Minibinder substitutions against RssA

The surface that the binder covers on RssA, an NTE family protein from Roseibium aggregatum, is a broad, largely nonpolar stretch of helices, strand edges and loops with charged residues around it. The 71-residue minibinder lays its first two helices against the target's helices, runs a strand between two target strands, and ends in a third helix. All structures and outcomes here are computational predictions, and none comes from an assay.

Target sequence: MVGGNSMGALIGAQFAKGDSPDEILENTLALTRKGERPTLPLVSLVGGRRFARSLENMFEGLTFEDLWTPFFTVACDLTQATTEVLDSGPLHFAVRASNSPAGIFPPTLKQGHLLVDGAILNNVPVDAMRDRVGSGQVIAVDVNPREDLVVDASLERFGPLDVLTRLFSRRTEKLPTLPEILVRAGIVGGIAHRDQTKAMADLLIEPPVGRFPLIGYGQAHTIAQVGQDAARARLS

Starting binder sequence: SSDSVFSEEFIRKAEELLRRAEERGIDVSDAYELLFILGVLSGIFEFGAFESENTYLVLNFPGESLEEAFS

This is the structural model for those sequences.
Amino acid sequence: MVGGNSMGALIGAQFAKGDSPDEILENTLALTRKGERPTLPLVSLVGGRRFARSLENMFEGLTFEDLWTPFFTVACDLTQATTEVLDSGPLHFAVRASNSPAGIFPPTLKQGHLLVDGAILNNVPVDAMRDRVGSGQVIAVDVNPREDLVVDASLERFGPLDVLTRLFSRRTEKLPTLPEILVRAGIVGGIAHRDQTKAMADLLIEPPVGRFPLIGYGQAHTIAQVGQDAARARLS
Amino acid sequence: SSDSVFSEEFIRKAEELLRRAEERGIDVSDAYELLFILGVLSGIFEFGAFESENTYLVLNFPGESLEEAFS
């Protein structure tokens, strides 16, 4: 069985339907090429229409029930303030719900409930997997180890004049953007419970501490090989 | 075998991803993380982990790659 959250749900659904790493890479790249447009901020900063259509094209009419490997994803039910496990019906719907950051993308509507990215309450759905399988080996892959939201110490003295100076300077100083702040604020509760959730896994696979270094020629092969070796080391 | 590597086509597509991300001035970290997880999946598949009903997989990959949709 495969479970996933956010882009882990997107990749996990493709893996569960039997796509190769090559196919998953190509399909995921097609999503990132079709940028979302800003919209009137009634319920979200963007319309989400292009993303929704891309998922409909990727999964077409496929359902959870059509998959050879059982799959689930998680979303946050804002209406009831609970984690929702999605395991039936159209894949494109469930993957969209799990990939819709609160306030950035429109929530997904299911039977009168508002669904958003599951990161708010449960960023690593290992507890949902335990409830479904009972016993056996649960492997958790957490690709985004938590990093602190880093700001420059100079912002402690930040006044109205400093704001104007930065807006006109075209500097690359580390000031969080509004979308970054909104996403971070939406997932703070899930971050606080992350270590407890991850401790329920039998095996945890994480990328190396920090970012992958730039090593010049062959970076793609090296990064992919690090991931493959991590799996081999855990499964041997 | 432990010497199994990714296909030349996979490597070309992955290098093209990194090149496009750099050309667009986008943070390539999401591209690195995607390649890492695909490497993990390749290792899990090669090991035959899903032929056993006792092995279960949970993936957490944030939606930060969707920020390209704002550009």
């Amino acid at each position: 069985m495969v479970g996933g959250n956010s882009m882990g749900a997107l990749i996990g659904a493709q893996f569960a339907k039997g796509d190769s790493p090559d196919e998953i890479l190509e399909n995921t790249l097609a999503l990132t090429r079709k940028g979302e447009r800003p919209t009137l901020p009634l319920v979200s900063l963007v319309g989400g229409r292009r993303f929704a259509r891309s998922l409909e094209n990727m999964f077409e009419g496929l359902t959870f029930e059509d998959l050879w490997t059982p799959f689930f994803t998680v979303a946050c039910d804002l209406t009831q303030a609970t984690t929702e496990v999605l395991d039936s019906g159209p894949l494109h719907f469930a993957v969209r719900a799990s990939n819709s950051p609160a306030g950035i993308f429109p929530p997904t509507l299911k039977q009168g409930h508002l669904l958003v990215d599951g990161a708010i309450l449960n960023n690593v759905p290992v507890d949902a997997m335990r409830d479904r399988v009972g016993s056996g080996q649960v492997i958790a892959v957490d690709v985004n180890p938590r990093e602190d939201l880093v700001v420059d110490a100079s912002l402690e003295r930040f006044g109205p004049l400093d704001v104007l100076t930065r807006l006109f300077s075209r500097r690359t100083e580390k000031l969080p953007t509004l979308p970054e702040i909104l996403v971070r604020a939406g997932i703070v509760g899930g971050i606080a419970h992350r270590d407890q959730t991850k401790a329920m896994a039998d095996l945890l696979i994480e990328p190396p501490v920090g970012r992958f270094p730039l090593i010049g020629y062959g970076q793609a092969h090296t990064i992919a090989q690090v991931g493959q070796d991590a799996a081999r080391a855990r499964l041997s | 075998s432990s010497d199994s590597v990714f296909s030349e086509e996979f490597i070309r597509k992955a290098e093209e991803l990194l090149r496009r991300a750099e050309e667009r001035g986008i943070d390539v970290s999401d591209a690195y993380e995607l390649l890492f997880i695909l490497g993990v999946l390749s290792g899990i598949f090669e090991f035959g982990a899903f032929e056993s009903e006792n092995t279960y997989l949970v993936l957490n990959f944030p939606g930060e790659s969707l920020e390209e949709a704002f550009s």

Each variant is built on the incumbent, the best design so far, and compared with it. Substitutions always refer to the binder.

The predicted effect of I11V/G43R on binding is neutral. In helix 1, valine keeps the contact that isoleucine makes with the target's H221. In helix 2, G43 only grazes the target's Q228, A231 and L235, whereas arginine lies against Q228, A231 and the like-charged R232. The binder's E46 loses its salt bridge to R232, so added packing may be offset by poorer electrostatics. The incumbent stays.

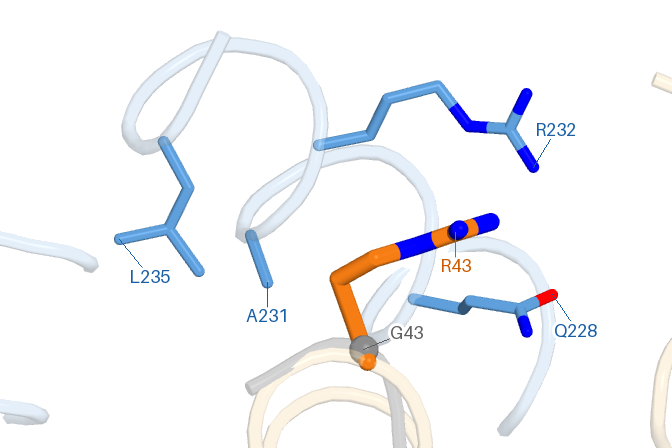
G43R beside the target's Q228, A231, R232 and L235, with the old side chain gray, the new one orange and target residues blue. Only one of the repeated predictions is pictured each time, with dashes for its possible hydrogen bonds; the text follows the consensus of the predictions, so the two can differ.

With Y32F/I44K, the modelled association seems to deteriorate, and the pair is dropped. In the incumbent's helix 2, Y32 rests on the target's F212 and I223, and I44 on its L235. The variant cannot be placed reliably, so its contacts are unknown. A lysine facing leucine is a plausible liability, but the lost tyrosine hydroxyl could also matter.

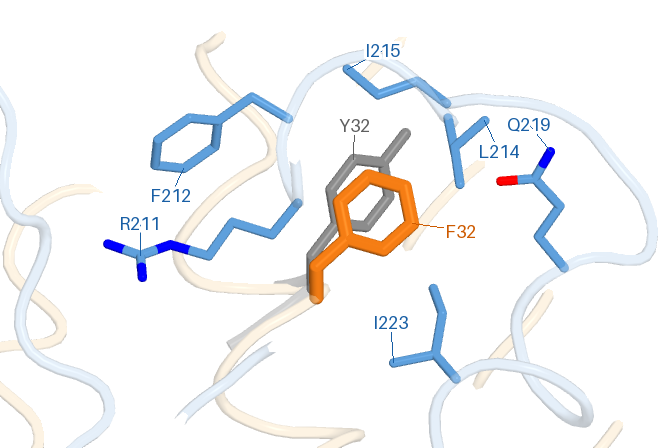
Y32F with the target's R211, F212, L214, I215, Q219 and I223.

Calculations indicate that L18Y/L35A disfavors complex formation. Tyrosine at 18, in helix 1, keeps the target's A220 and reaches its L29 and Y217. Alanine at 35, in helix 2, still touches the target's A220 and I223 but falls short of L25, and the binder's E15 loses its hold on A220. Shrinking a leucine that spans two target helices may cost more than the tyrosine adds. Neither change is kept.

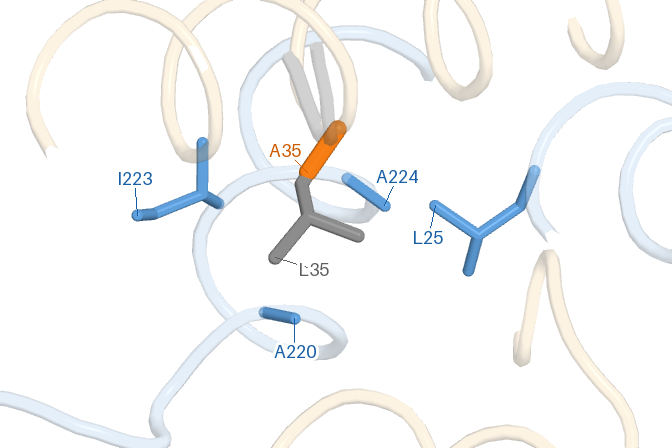
L35A among the target's L25, A220, I223 and A224.

Swapped into the incumbent, L18V/V40F leaves predicted binding about the same and is not adopted. Valine at 18 no longer holds the target's A220. Phenylalanine at 40, in helix 2, retains the target's V141, I205 and G227 and adds A230 and A231. There appears to be room for a ring here, though a gain at one site could be masking a loss at the other.

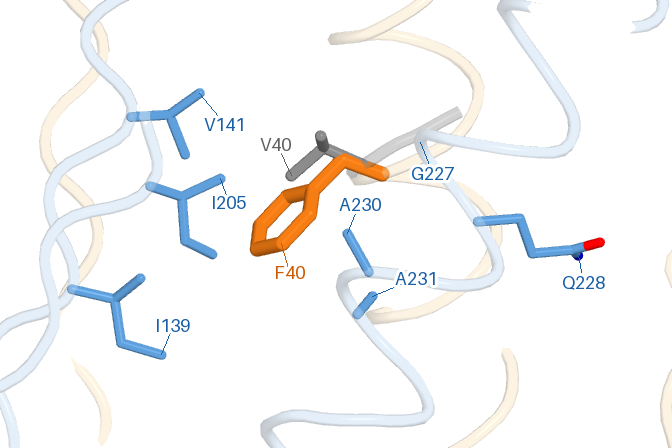
V40F with the target's I139, V141, I205, G227, Q228, A230 and A231.

The effect of S7V on computed binding is a reduction, so serine stays. S7, in the loop before helix 1, hydrogen-bonds to the target's D22. Valine has no hydroxyl to offer that carboxylate, which may explain the result, although the variant yields no dependable model of the complex to check this against.

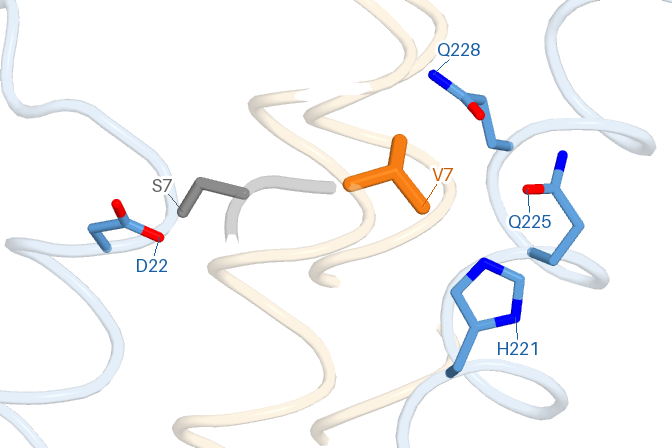
S7V laid onto the earlier design's pose, near the target's D22, H221, Q225 and Q228.

With F50W/V58I, the predicted association seems to hold, and the incumbent is unchanged. Tryptophan in the loop at 50 keeps the target's F15 and T69 but gives up V2. Isoleucine at 58, in the strand, preserves the backbone pairing with the target's I139 and V141 and the packing on P125, M129 and V126, while adding G3 and F72. Both positions stay hydrophobic, and the extra bulk brings no net benefit.

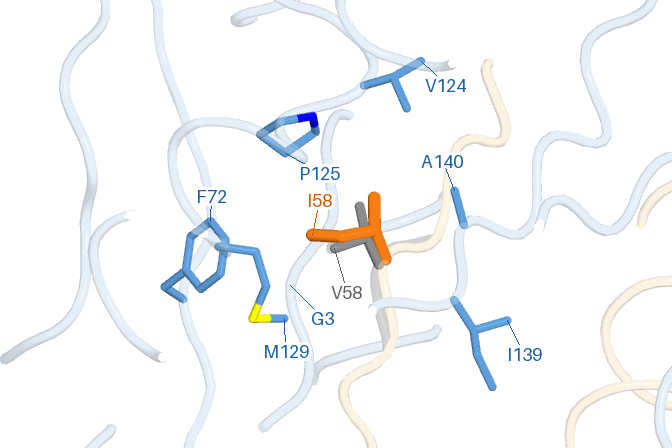
V58I with the target's G3, F72, V124, P125, M129, I139 and A140.

Calculations indicate that I37M/Y56H favors complex formation, and this variant becomes the incumbent. Flexible methionine in helix 2 keeps isoleucine's contacts with the target's I11 and V143 and also reaches V141. Histidine in the strand retains tyrosine's backbone pairing and its packing on the target's M1, M129, V133 and V138, adding G136 and hydrogen bonds to the backbone of M1 and S135. A smaller ring bearing nitrogens seems suited to exposed backbone, but either substitution could supply the gain.

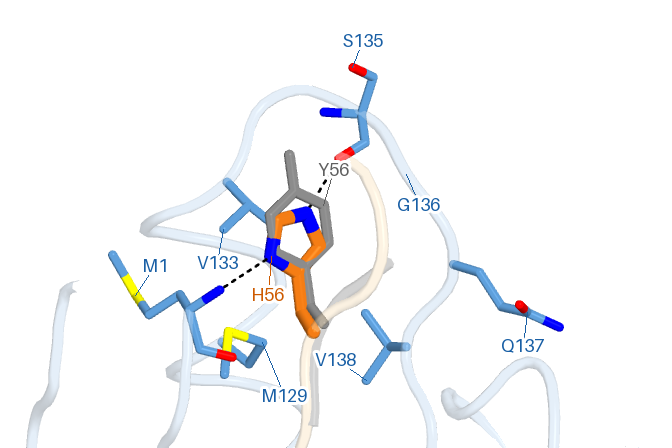
Y56H with the target's M1, M129, V133, S135, G136, Q137 and V138.

Introduced into the new incumbent, L59Y impairs predicted binding and is discarded. L59, in the strand, pairs through its backbone with the target's G3 and N5 while its side chain sits on G8, I11 and V141. Tyrosine keeps the pairing but trades I11 for V2. A large ring with a polar tip probably fits this nonpolar space less well.

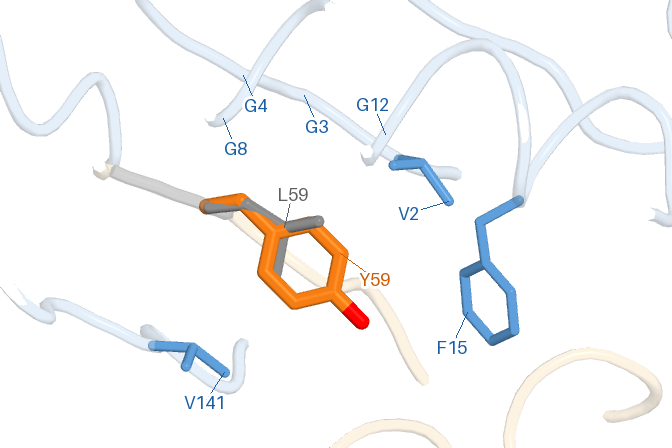
L59Y among the target's V2, G3, G4, G8, G12, F15 and V141.

The effect of F6K/H56M on modelled binding is a large reduction. F6, in the opening loop, lies on the target's A224 and Q228, whereas lysine finds no lasting partner. Methionine at 56 keeps the strand pairing but loses histidine's hydrogen bonds to the target's M1 and S135. The binder also shifts, and its F10 comes away from the target's L25 and A224. Two anchors appear to be disturbed at once, so the blame cannot be divided. The incumbent stands.

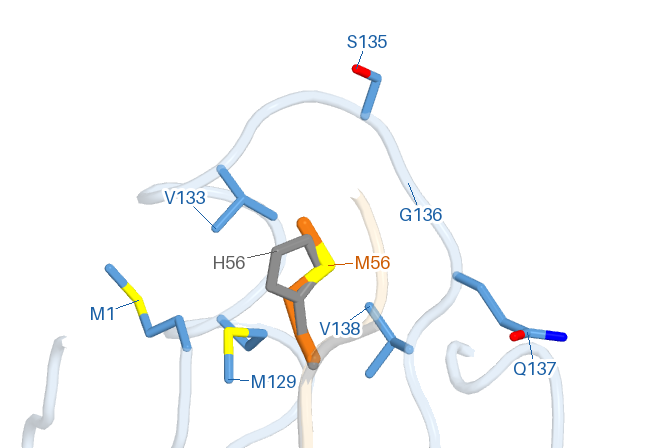
H56M with the target's M1, M129, V133, S135, G136, Q137 and V138.

With L59S, the computed association seems to deteriorate, and leucine is retained. Serine maintains the backbone bonds to the target's G3 and N5 but touches only V141, giving up G8 and I11. The neighboring binder residue N60 loses its backbone bond to the target's V143. With both tyrosine and serine faring worse, the site appears to prefer a medium-sized nonpolar side chain.

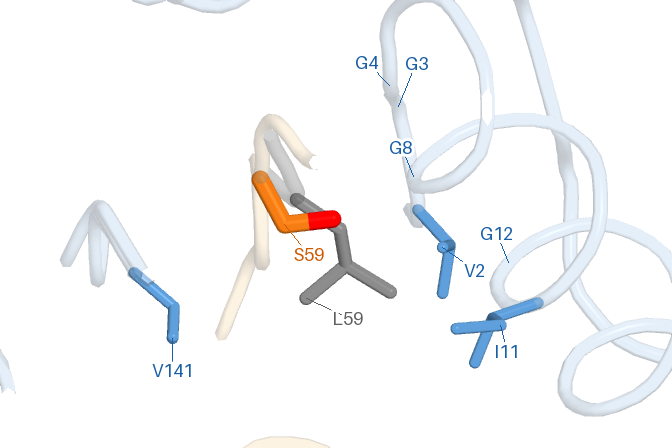
L59S among the target's V2, G3, G4, G8, I11, G12 and V141.

Calculations indicate that K13M favors complex formation, and it is carried forward. K13, in helix 1, lies along the target's L25, E26 and L29 and forms a salt bridge with E26. Methionine gives up the bridge, keeps that packing and adds the target's D22. An exposed salt bridge often contributes little because water competes for both charges, so a nonpolar cover for the two leucines is plausibly worth more.

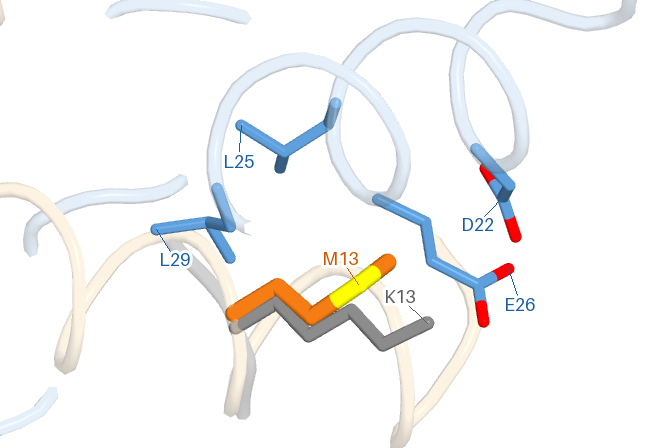
K13M against the target's D22, L25, E26 and L29.

Placed in the updated incumbent, L59Y/F70V severely impairs predicted binding and is rejected. Tyrosine again keeps the strand pairing, this time adding the target's V2 and G12. In helix 3, F70 rests on the target's T28, L31 and T32, and valine keeps no stable contact. L59Y alone gave a smaller decline in an earlier incumbent, which suggests that removing the F70 ring adds to the damage.

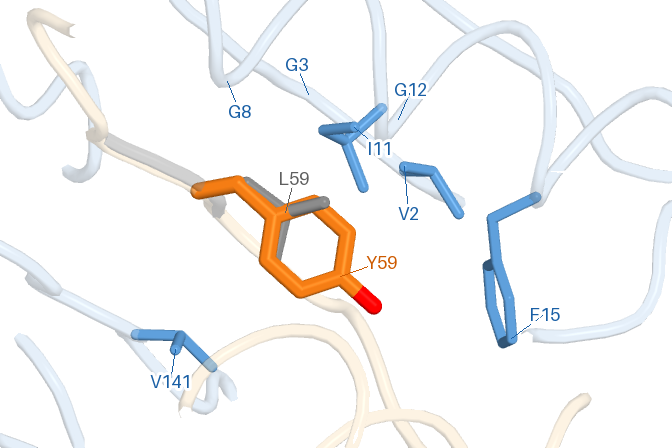
L59Y with the target's V2, G3, G8, I11, G12, F15 and V141.

The predicted effect of G43N on binding is a reduction, so glycine remains. Asparagine presses on the target's Q228, A231 and R232, while the binder's D3 loses a backbone hydrogen bond to R232 and its F6 leaves Q228. The side chain may displace the opening loop. Bulk alone is an incomplete explanation, since the larger arginine was tolerated alongside I11V.

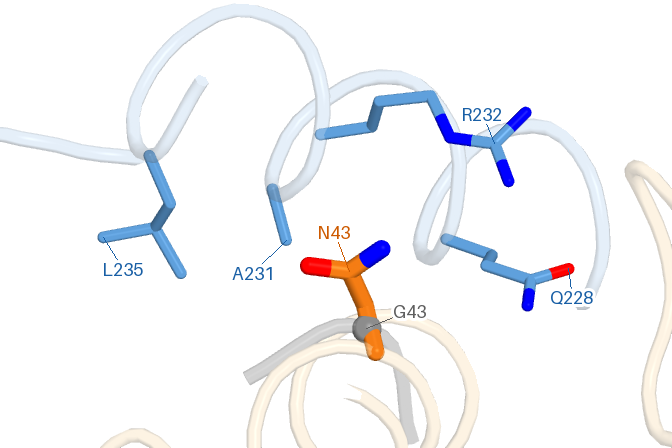
G43N beside the target's Q228, A231, R232 and L235.

With L17I, the modelled association seems to weaken, and the change is not kept. Both isomers touch the target's L29 from helix 1, so the direct contact does not explain the result. The binder's E15 loses hydrogen bonds to the backbone of the target's G218 and Q219, perhaps because a beta-branched residue alters how the helix sits.

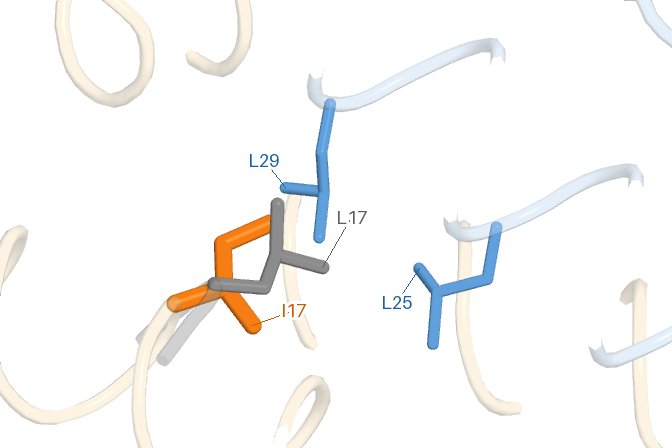
L17I next to the target's L25 and L29.

Calculations indicate that L17Y/L38I disfavors complex formation, leaving the incumbent in place. Tyrosine keeps the target's L29 and adds T32, while isoleucine in helix 2 meets the same P21, I24 and L25 as leucine. Nearby, the binder's M13 loses the target's L29 and its A14 loses A220. Helix 1 may be less well seated, though neither substitution can be singled out.

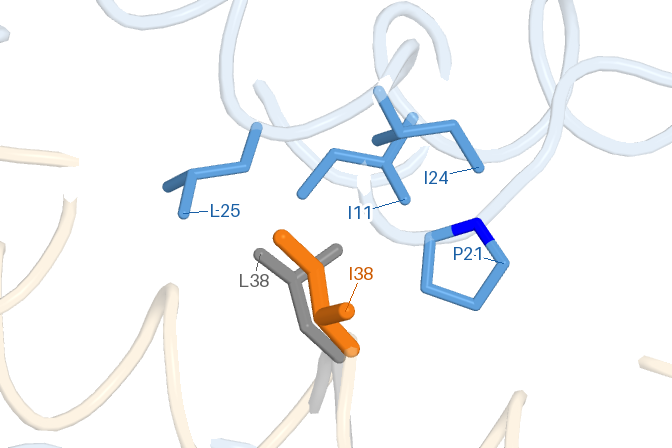
L38I with the target's I11, P21, I24 and L25.

Swapped into the incumbent, E15A makes little difference to predicted binding and is not carried forward. E15, in helix 1, hydrogen-bonds to the backbone of the target's G218, Q219 and A220. Alanine cannot, but it touches the target's Y217, as the binder's L18 and R19 now do too. The hydrogen bonds seem dispensable, or replaceable by packing.

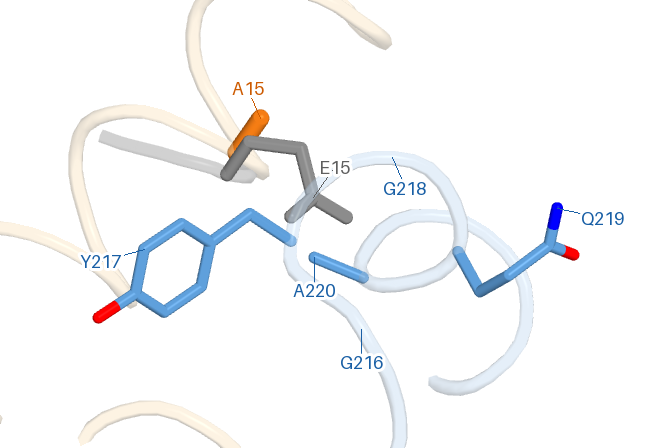
E15A near the target's G216, Y217, G218, Q219 and A220.

The effect of F47E/T55I/P62F on computed binding is an improvement, and all three enter the incumbent. Glutamate at 47, in helix 2, largely gives up phenylalanine's packing on the target's R232 and L235. Isoleucine at 55, in the strand, settles on the target's I139, which threonine only brushes. Just past the strand, P62 touches the target's N144 and hydrogen-bonds through its backbone to S6. Phenylalanine bonds to N144 instead and reaches the target's P101, D117, A119 and I187. That new, mostly nonpolar patch is a likely contributor, but no variant isolates it.

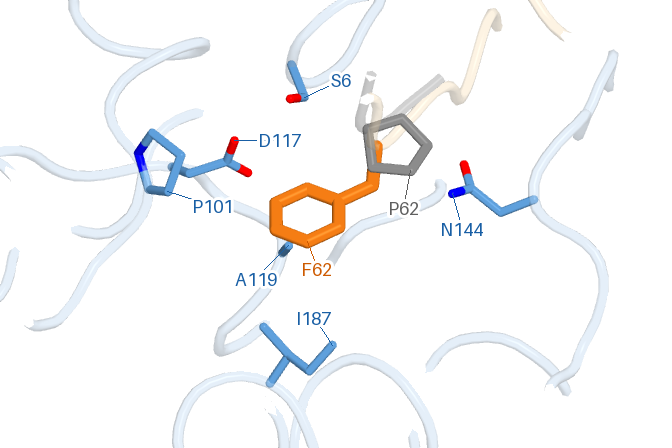
P62F with the target's S6, P101, D117, A119, N144 and I187.

With F10H/F62Y, the predicted association seems to deteriorate sharply, and the pair is dropped. F10, in helix 1, spans the target's P21, D22, L25, H221 and A224, but histidine keeps only D22 and gains a hydrogen bond to E26. Tyrosine at 62 retains the target's D117 and A119 while losing P101 and I187. The binder's S7 also loses its bond to the target's D22. Both rings become more polar and shed nonpolar contacts, so either or both may be responsible.

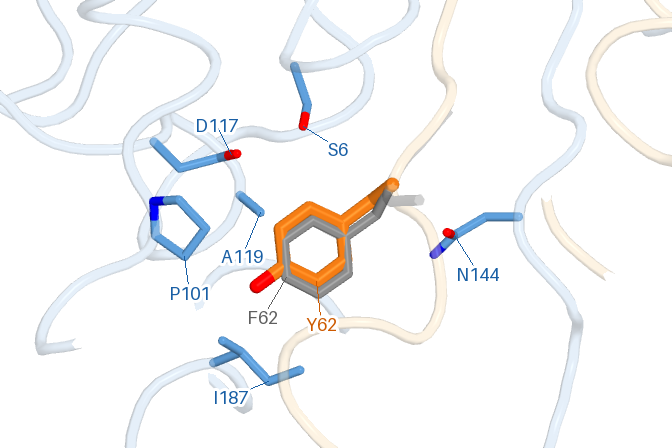
F62Y with the target's S6, P101, D117, A119, N144 and I187.

The best design overall carries K13M/I37M/F47E/T55I/Y56H/P62F. It is predicted to bind far better than the starting design, and its interface is modelled with confidence.

Final binder sequence: SSDSVFSEEFIRMAEELLRRAEERGIDVSDAYELLFMLGVLSGIFEEGAFESENIHLVLNFFGESLEEAFS

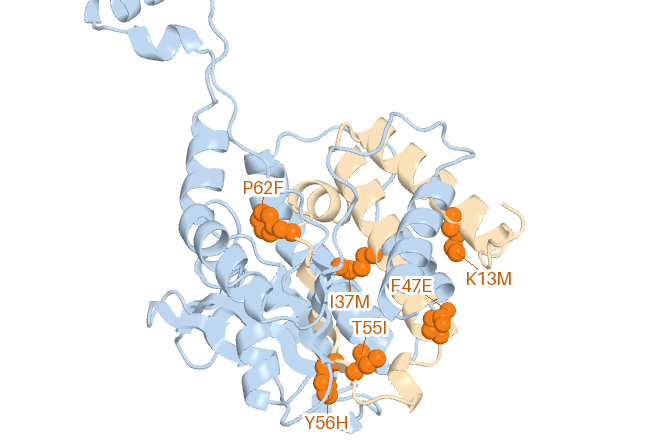
The whole final complex, with the target pale blue, the binder pale orange and side chains that differ from the start as orange spheres.

Against this target, the predictions favor a paired strand flanked by well-fitted hydrophobic side chains. Binder residues 56 to 60 supply backbone bonds to both target strands, with leucine at 59 preferred over tyrosine or serine. In helix 2, L35, F36, M37, L38 and V40 form a nonpolar face. Single substitutions support serine at 7 beside the target's D22, methionine at 13 and leucine at 17 over its L25 and L29 patch, and glycine over asparagine at 43.

Combined substitutions point, less firmly, to phenylalanine at binder positions 6, 10, 62 and 70, methionine at 37, isoleucine at 55, and histidine at 56 facing the target's exposed backbone. Positions 11, 15, 40, 50 and 58 appear more forgiving. The predictions argue against making the phenylalanine anchors smaller or more polar, trimming L35, and placing lysine opposite the target's L235. They favor polar groups that have a specific partner, as at 7 and 56, and nonpolar side chains where the target's leucines lie exposed, even at the price of a salt bridge.